Client: My target is an RNA polymerase sigma-70 factor from Chitinophagaceae, or possibly one domain of it: MHEETYFLNQIAANKGIILKISHSFCRNKADREDLAQEIIFRLWKGLPRYDPACSFSTWMYKVALNVAISYYRNAKKTVTTIPFTQTLEDMQDQLVAEADSPMWLLQKHVAALKELDKALMLLYFEEKSYREIAEIMGITETNVATKVSRIKEKLKQAILTDKKTAYGRS

The starting binder is this nanobody: QVQLQESGGGLVQPGGSLRLSCAASGSTSGILFMGWYRQPPGKQREWVATILTKRFKIYADSVKGRFAISRDNAKNTVYLQMNDLKPEDTAVYYCNALTIGGESWGQGTQVTVSS

Where does it sit?

Consultant: On a helical, largely hydrophobic surface. Binder F33, W47, T50 and I58 surround target L8. Binder L32 and L52 meet target I40, binder F56 lies against target F41 and W44, and CDR3 reaches target K15 and L19. Numbering is sequential along each chain, with no antibody scheme. Every structure and outcome here is computed, not measured. Each variant is compared with the parent, the best design so far, and its mutations carry forward only if it replaces that parent.

Client: T50 touches target L8, and F56 touches target F41 and W44. Would T50L with F56L, both in CDR2, be predicted to bind weaker than the parent, or stronger?

Consultant: Weaker, the prediction says. The variant has no reliable placement, so its contacts are unknown. Losing an aromatic ring or crowding target L8 could be responsible.

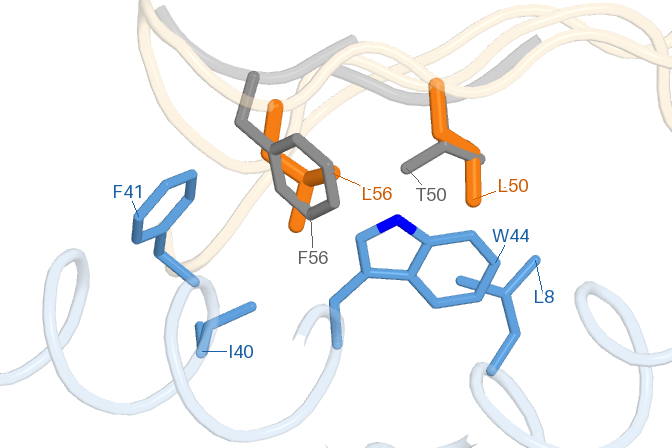
F56L and T50L near target L8, I40, F41 and W44, with old side chains gray, new ones orange and target residues blue. Only one of the repeated predictions is pictured each time, with dashes for its possible hydrogen bonds; the text counts only contacts that most of the models share.

Client: F33 in CDR1 meets target L8 and I11, and I58 in CDR2 meets target E4, L8 and W44. Rank F33I with I58G against the parent: which is expected to bind more strongly?

Consultant: The parent is predicted to. The variant cannot be placed with confidence. Trimming two side chains around target L8 may remove too much packing from this parent.

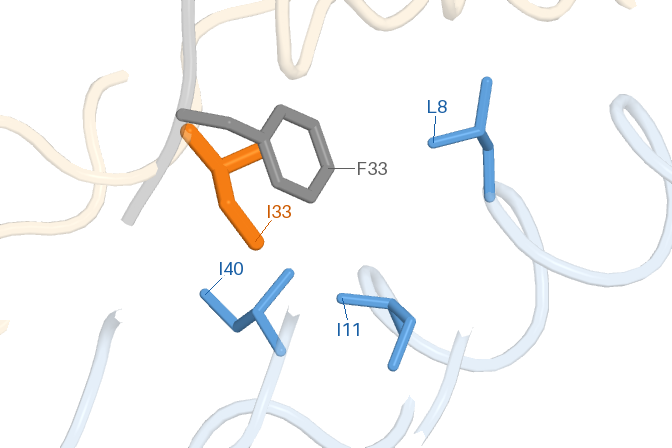
F33I beside target L8, I11 and I40.

Client: In CDR1, L32 touches target I40 and F33 touches target L8 and I11, while G102 in CDR3 grazes target K15. Before I order L32Q, F33L and G102E, do they hurt modelled binding?

Consultant: Yes, predicted binding suffers. No dependable pose emerges, though polar glutamine may be a poor partner for target I40.

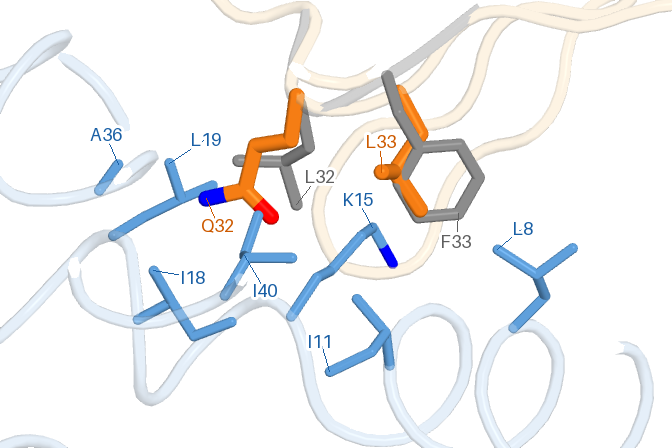
F33L and L32Q laid onto the parent's pose, near target L8, I11 and I40.

Client: Would a variant with F33I, K54I and F56V be expected to bind weaker or stronger? F33 contacts target L8 and I11, F56 contacts target F41 and W44, and K54 in CDR2 has no consistent partner.

Consultant: Stronger, by prediction, so this becomes the parent. I33 only brushes target I11 and I40, I54 brushes target Q37, and V56 keeps both aromatic partners. Binder T53 picks up target I40 as L32 and L52 lose it, and binder R55 meets target F41. Binder D61 also ends its close approach to target E4. Smaller side chains may let the loops resettle and ease that repulsion, but no mutation is isolated.

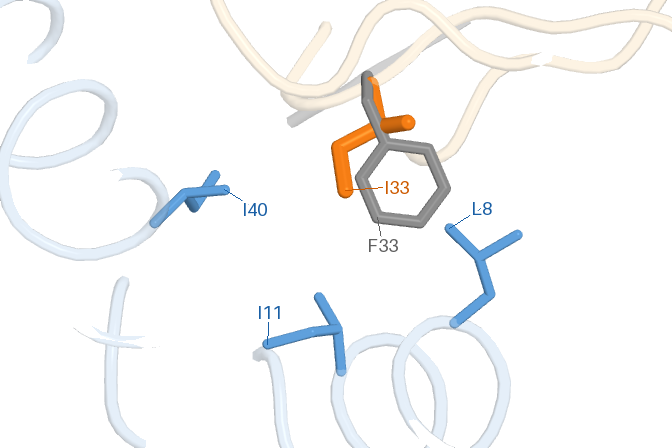
F33I with target L8, I11 and I40.

Client: Rank G30S, T53S and Y59L against the parent. G30 in CDR1 has no regular contact. In CDR2, T53 rests against target Q37, I40 and F41, and Y59 skims target E4.

Consultant: The parent is predicted to bind far more strongly. Without a trustworthy pose for the variant, contacts cannot explain the loss.

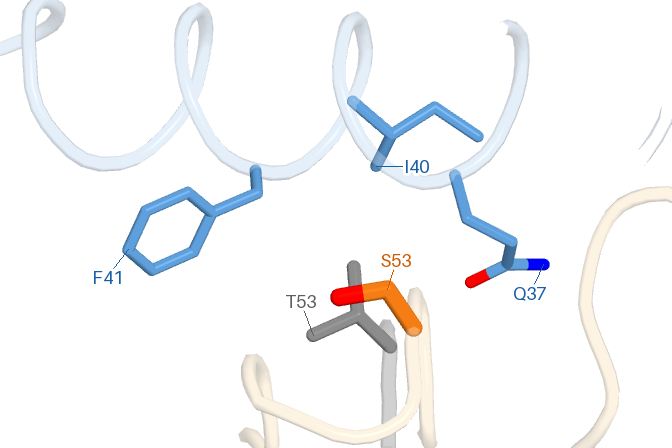
T53S beside target Q37, I40 and F41.

Client: Before I order G30S, Y59L and T99S, do they hurt? G30 has no settled partner, Y59 skims target E4, and T99 in CDR3 just reaches target K15.

Consultant: Yes, modelled binding suffers. S30 and L59 make no lasting contact, and S99 still just reaches target K15. Binder L32 loses a backbone hydrogen bond to target Q37, and framework W47 loses target T5, so the cost may be indirect.

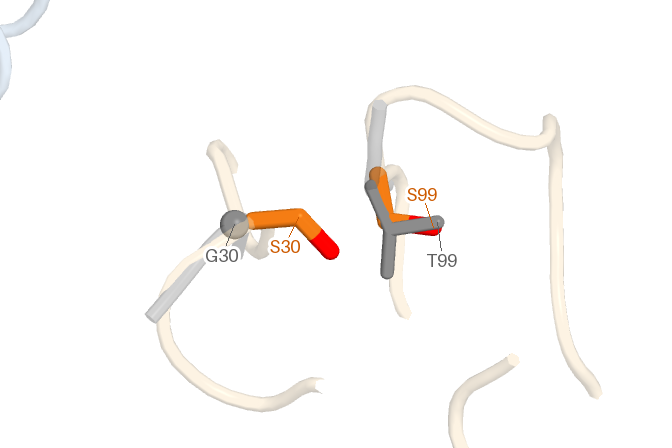
T99S and G30S, with no target residue close enough to draw.

Client: Would G30S, T53S and I58G make predicted binding weaker or stronger? G30 is unengaged, T53 meets target Q37, I40 and F41, and I58 meets target E4, L8 and W44.

Consultant: Stronger in the prediction, and all three carry forward. The pose shifts. S30 hydrogen-bonds to target E33 through backbone and side chain, S53 bonds to target Q37, and G58 only grazes target E4 and L8. Binder S29 gains a hydrogen bond to target K29, while L32 trades its backbone bond for packing against target A36 and Q37. Each mutation has appeared in a losing variant, so context seems to matter. Removing bulk at 58 may let the serines reach their polar partners.

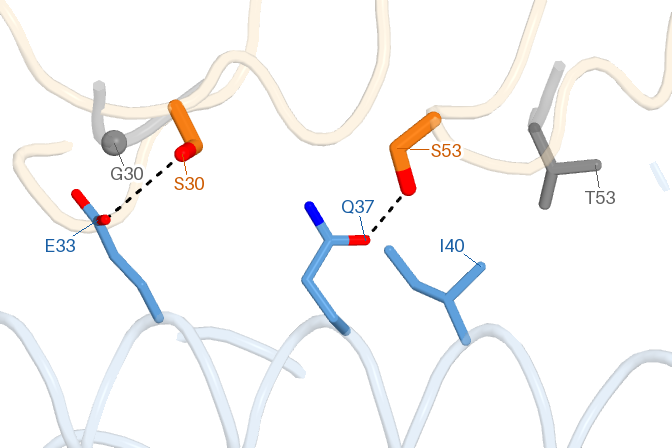
T53S and G30S near target E33, Q37 and I40, with the old binder laid onto the new pose.

Client: I54 now lies against target I40 and W44. In CDR3, N96 lightly touches target K15, and T99 target L19. Rank I54V, N96Y and T99Q against the parent.

Consultant: The parent is expected to bind far more strongly. The variant's placement is uncertain. Valine may underfill the hydrophobic patch, or tyrosine may crowd target K15.

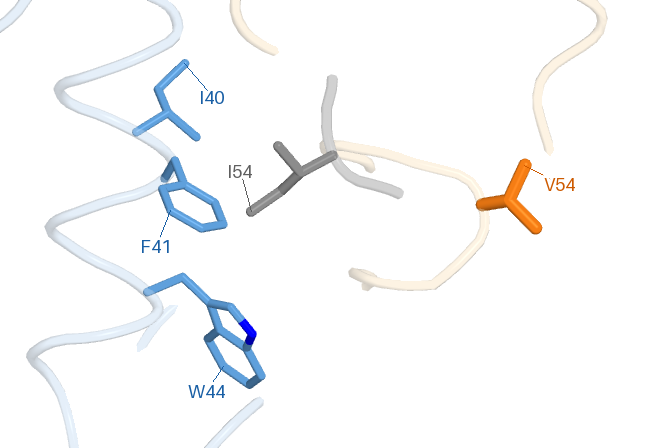
I54V laid onto the parent's pose, beside target I40, F41 and W44.

Client: S29 in CDR1 hydrogen-bonds to target K29, T50 touches target L8, and Y59 has a backbone bond to target T5. Before I order S29N, T50M and Y59L, do they hurt?

Consultant: Yes, predicted binding suffers badly. M50 spreads across target L8, I11 and A12, and L59 keeps the backbone bond. But N29 has no stable partner, and S30 loses its bonds to target E33. Extra hydrophobic contact apparently cannot replace the CDR1 hydrogen bonds.

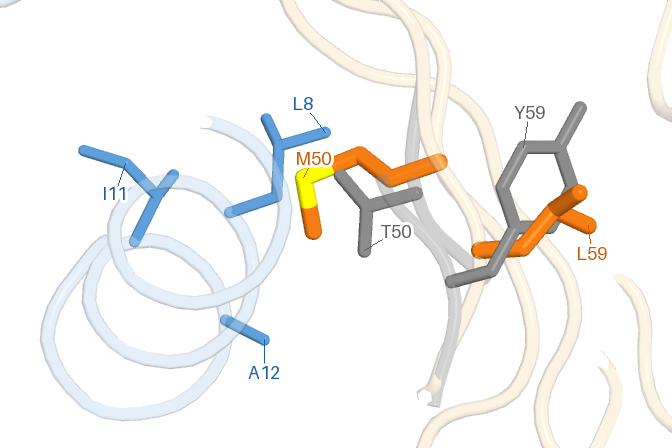
T50M and Y59L, with target L8, I11 and A12.

Client: Neither M34 in CDR1 nor G101 in CDR3 consistently touches the target. Would M34S with G101E be predicted to bind weaker or stronger?

Consultant: Stronger, as computed, making this the parent. Neither new residue holds a target contact, so contacts don't explain the gain. Altered loop shape or longer-range attraction to the target's lysines is only a guess.

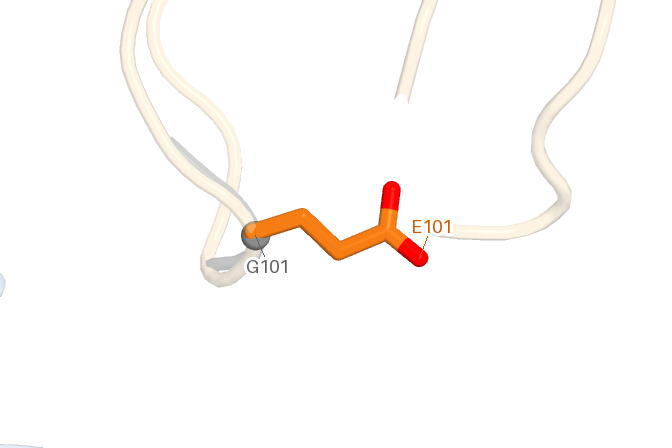
G101E, with no target residue near enough to show.

Client: L32 sits against target A36, Q37 and I40, and S53 hydrogen-bonds to target Q37. Which is expected to bind more strongly, L32I with S53K or the parent?

Consultant: The parent, by prediction. I32 keeps target A36 and I40, while K53 touches target Q37 without the hydrogen bond. Binder S29 loses its bond to target K29, and S30 its side-chain bond to target E33. The new shapes probably disturb a closely fitted polar network.

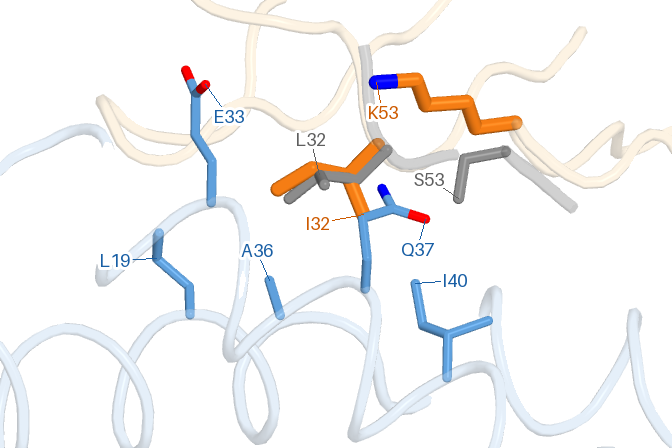
L32I and S53K near target E33, A36, Q37 and I40.

Client: I33 now contacts target K15, L52 in CDR2 contacts target L8 and I40, and L98 in CDR3 contacts target K15 and L19. Before I order I33V, L52T and L98F, do they hurt?

Consultant: Yes, computed binding drops. F98 keeps the same partners, but V33 only skims target I11 and I40, and T52 hardly reaches target L8. Framework Y37 loses a hydrogen bond to target K15. The shorter side chains plausibly leave the interface underpacked.

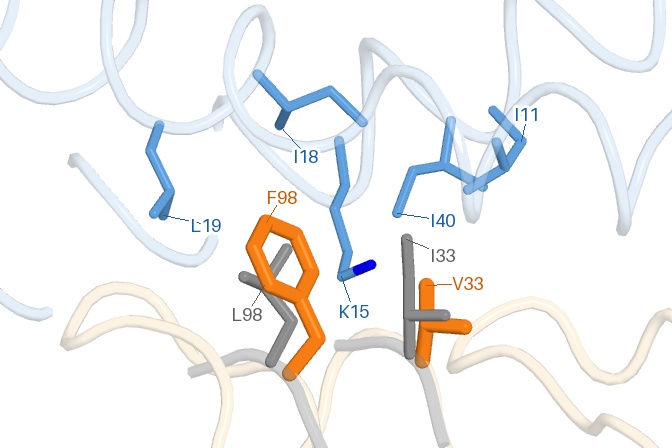
L98F and I33V near target I11, K15, L19 and I40.

Client: Would I33V, L98I and E103S make modelled binding weaker or stronger? All three old residues touch target K15. L98 also meets target L19, and E103 in CDR3 forms a salt bridge with the lysine.

Consultant: Much weaker, the prediction indicates, and no convincing pose appears. Serine cannot form that salt bridge, and the other mutations may loosen the packing around the lysine's long side chain.

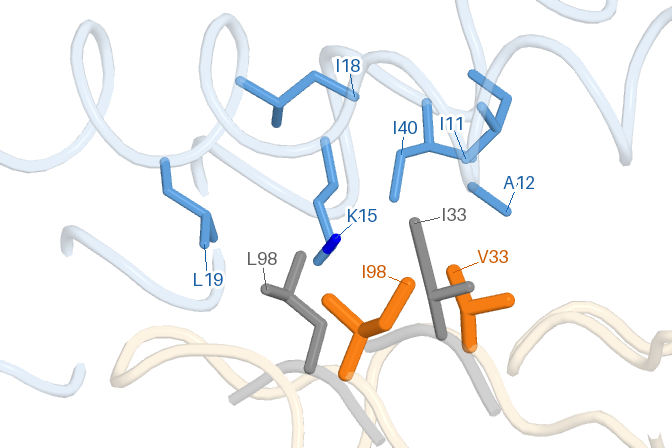
I33V and L98I near target I11, K15, I18 and L19.

Client: Rank I33L, G58D and Y59W against the parent. I33 touches target K15, G58 grazes target E4 and L8, and Y59 has its backbone bond to target T5.

Consultant: The parent is far stronger in the prediction. The variant's contacts are unresolved. Aspartate near target E4 could be repelled, and tryptophan may be too bulky.

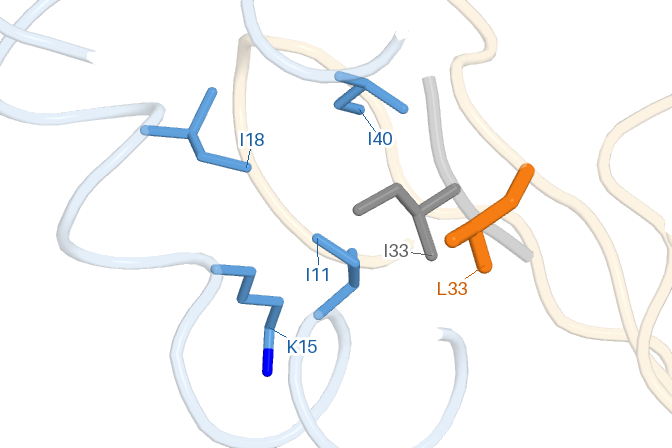
I33L beside target I11, K15, I18 and I40.

Client: S30 hydrogen-bonds to target E33, and Y59 to target T5. Before I order S30K with Y59F, does the pair hurt?

Consultant: Yes, expected binding falls. K30 keeps the backbone bond and lies against target E33, but forms no salt bridge despite the opposite charge. F59 scarcely reaches target T5, and S53 loses its bond to target Q37. A short hydroxyl seems to suit position 30 better, though Y59F may share the blame.

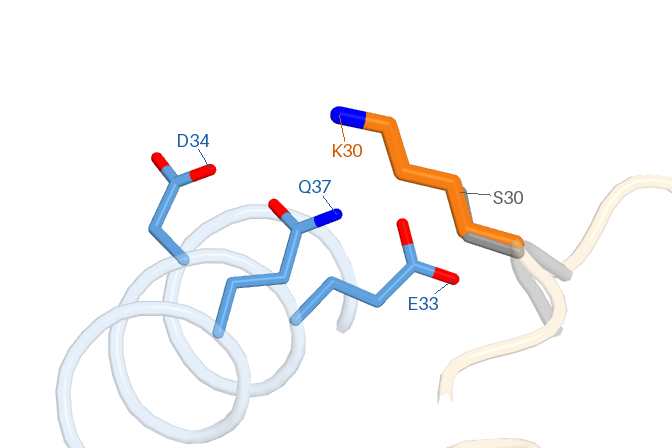
S30K beside target E33, D34 and Q37.

Client: T28 in CDR1 hydrogen-bonds to target K29, L32 meets target A36, Q37 and I40, and N96 now bonds to target K15. Would a variant with T28Y, L32M and N96W be predicted to bind weaker or stronger?

Consultant: Far weaker, as modelled. M32 keeps leucine's partners, but Y28 and W96 exchange hydrogen bonds for glancing contacts. Binder I33 and Y37 also lose their hold on target K15. A new salt bridge from E101 to target K29 doesn't compensate. Large rings probably fit these polar spots poorly.

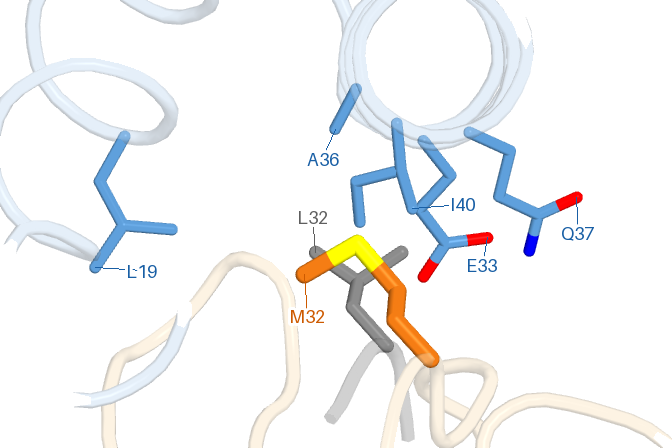
L32M near target E33, A36, Q37 and I40.

Client: G58 brushes target E4 and L8, and E103 has its salt bridge to target K15. Rank G58K with E103L against the parent.

Consultant: The parent is predicted to bind more strongly. In a shifted pose, K58 contacts target E4 and W44, and L103 contacts target L8 and A12. Binder I33 leaves target K15 for F7, L8 and I11, and S29 loses its bond to target K29. The added packing seems a poor trade for the lost polar pairings.

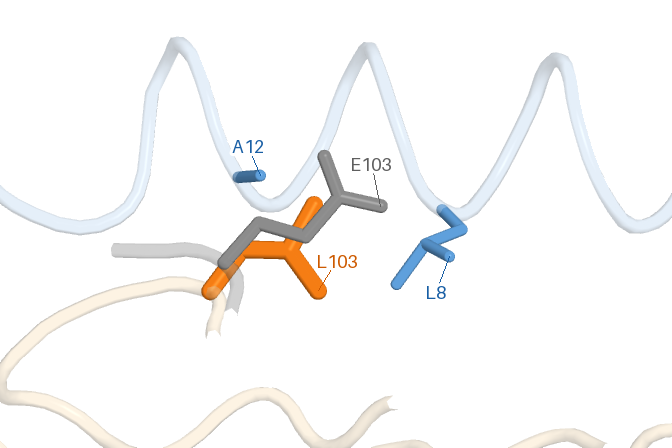
E103L near target L8 and A12, with the old binder laid onto the new pose.

Client: S30 bonds to target E33, L32 meets target A36, Q37 and I40, and L52 meets target L8 and I40. Before I order S30G, L32Y and L52V, do they hurt?

Consultant: Yes, predicted binding falls sharply, with no credible pose to inspect. Glycine removes the bonding hydroxyl, tyrosine may crowd the helix, and valine shortens a hydrophobic contact. Any of these could contribute.

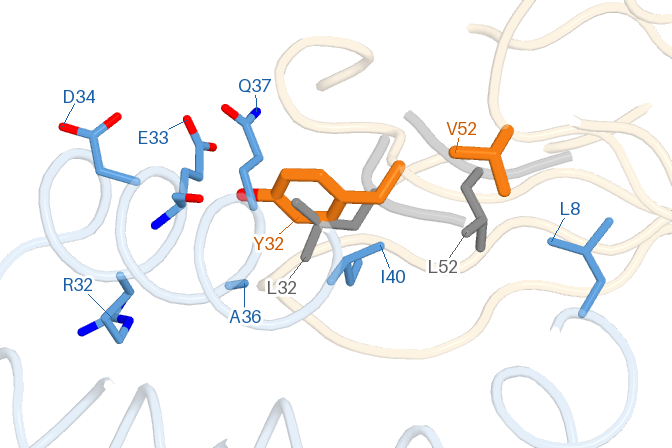
L32Y and L52V near target L8, A36, Q37 and I40.

Client: Which design is best overall?

Consultant: The one carrying G30S, F33I, M34S, T53S, K54I, F56V, I58G and G101E. It is predicted to bind far better than the start, with a confidently modelled interface: QVQLQESGGGLVQPGGSLRLSCAASGSTSSILISGWYRQPPGKQREWVATILSIRVKGYADSVKGRFAISRDNAKNTVYLQMNDLKPEDTAVYYCNALTIEGESWGQGTQVTVSS

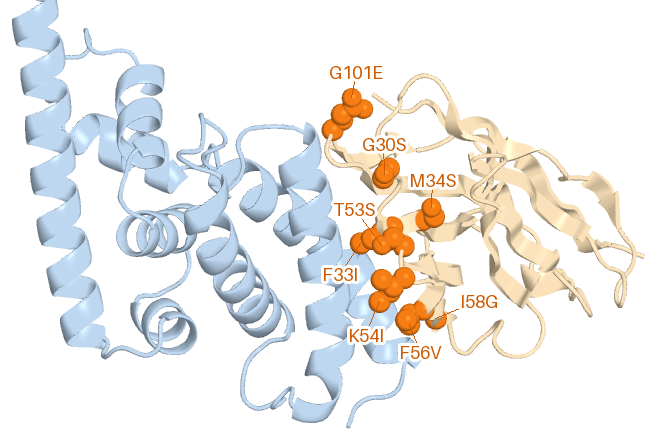
The whole final complex, with the target pale blue, the binder pale orange and side chains that differ from the start as orange spheres.

Client: So what does this target want from a binder?

Consultant: The predictions favor moderately sized hydrophobic side chains bordered by well-placed polar ones, though the mutations come in groups, so each position's preference is an inference. Binder L32, L52, I54 and V56 together cover target L8, A36, I40 and W44, with W47 and T50 also against target L8. Small hydroxyl residues suit the border: binder T28 and S29 for target K29, S30 for target E33, and S53 for target Q37. Glycine at 58 accompanies that arrangement.

Around target K15, they favor aliphatic packing from binder I33 and L98, hydrogen bonds from Y37 and N96, and an acid at 103. Binder I100 and Y59 add backbone bonds to target H23 and T5, respectively.

They argue against large rings at binder 28, 32 or 96, shortening I33 or L52, and replacing Y59 or E103, since every variant doing so loses. Above all, they disfavor gaining hydrophobic contact at the expense of the polar bonds to target K15, K29, E33 and Q37.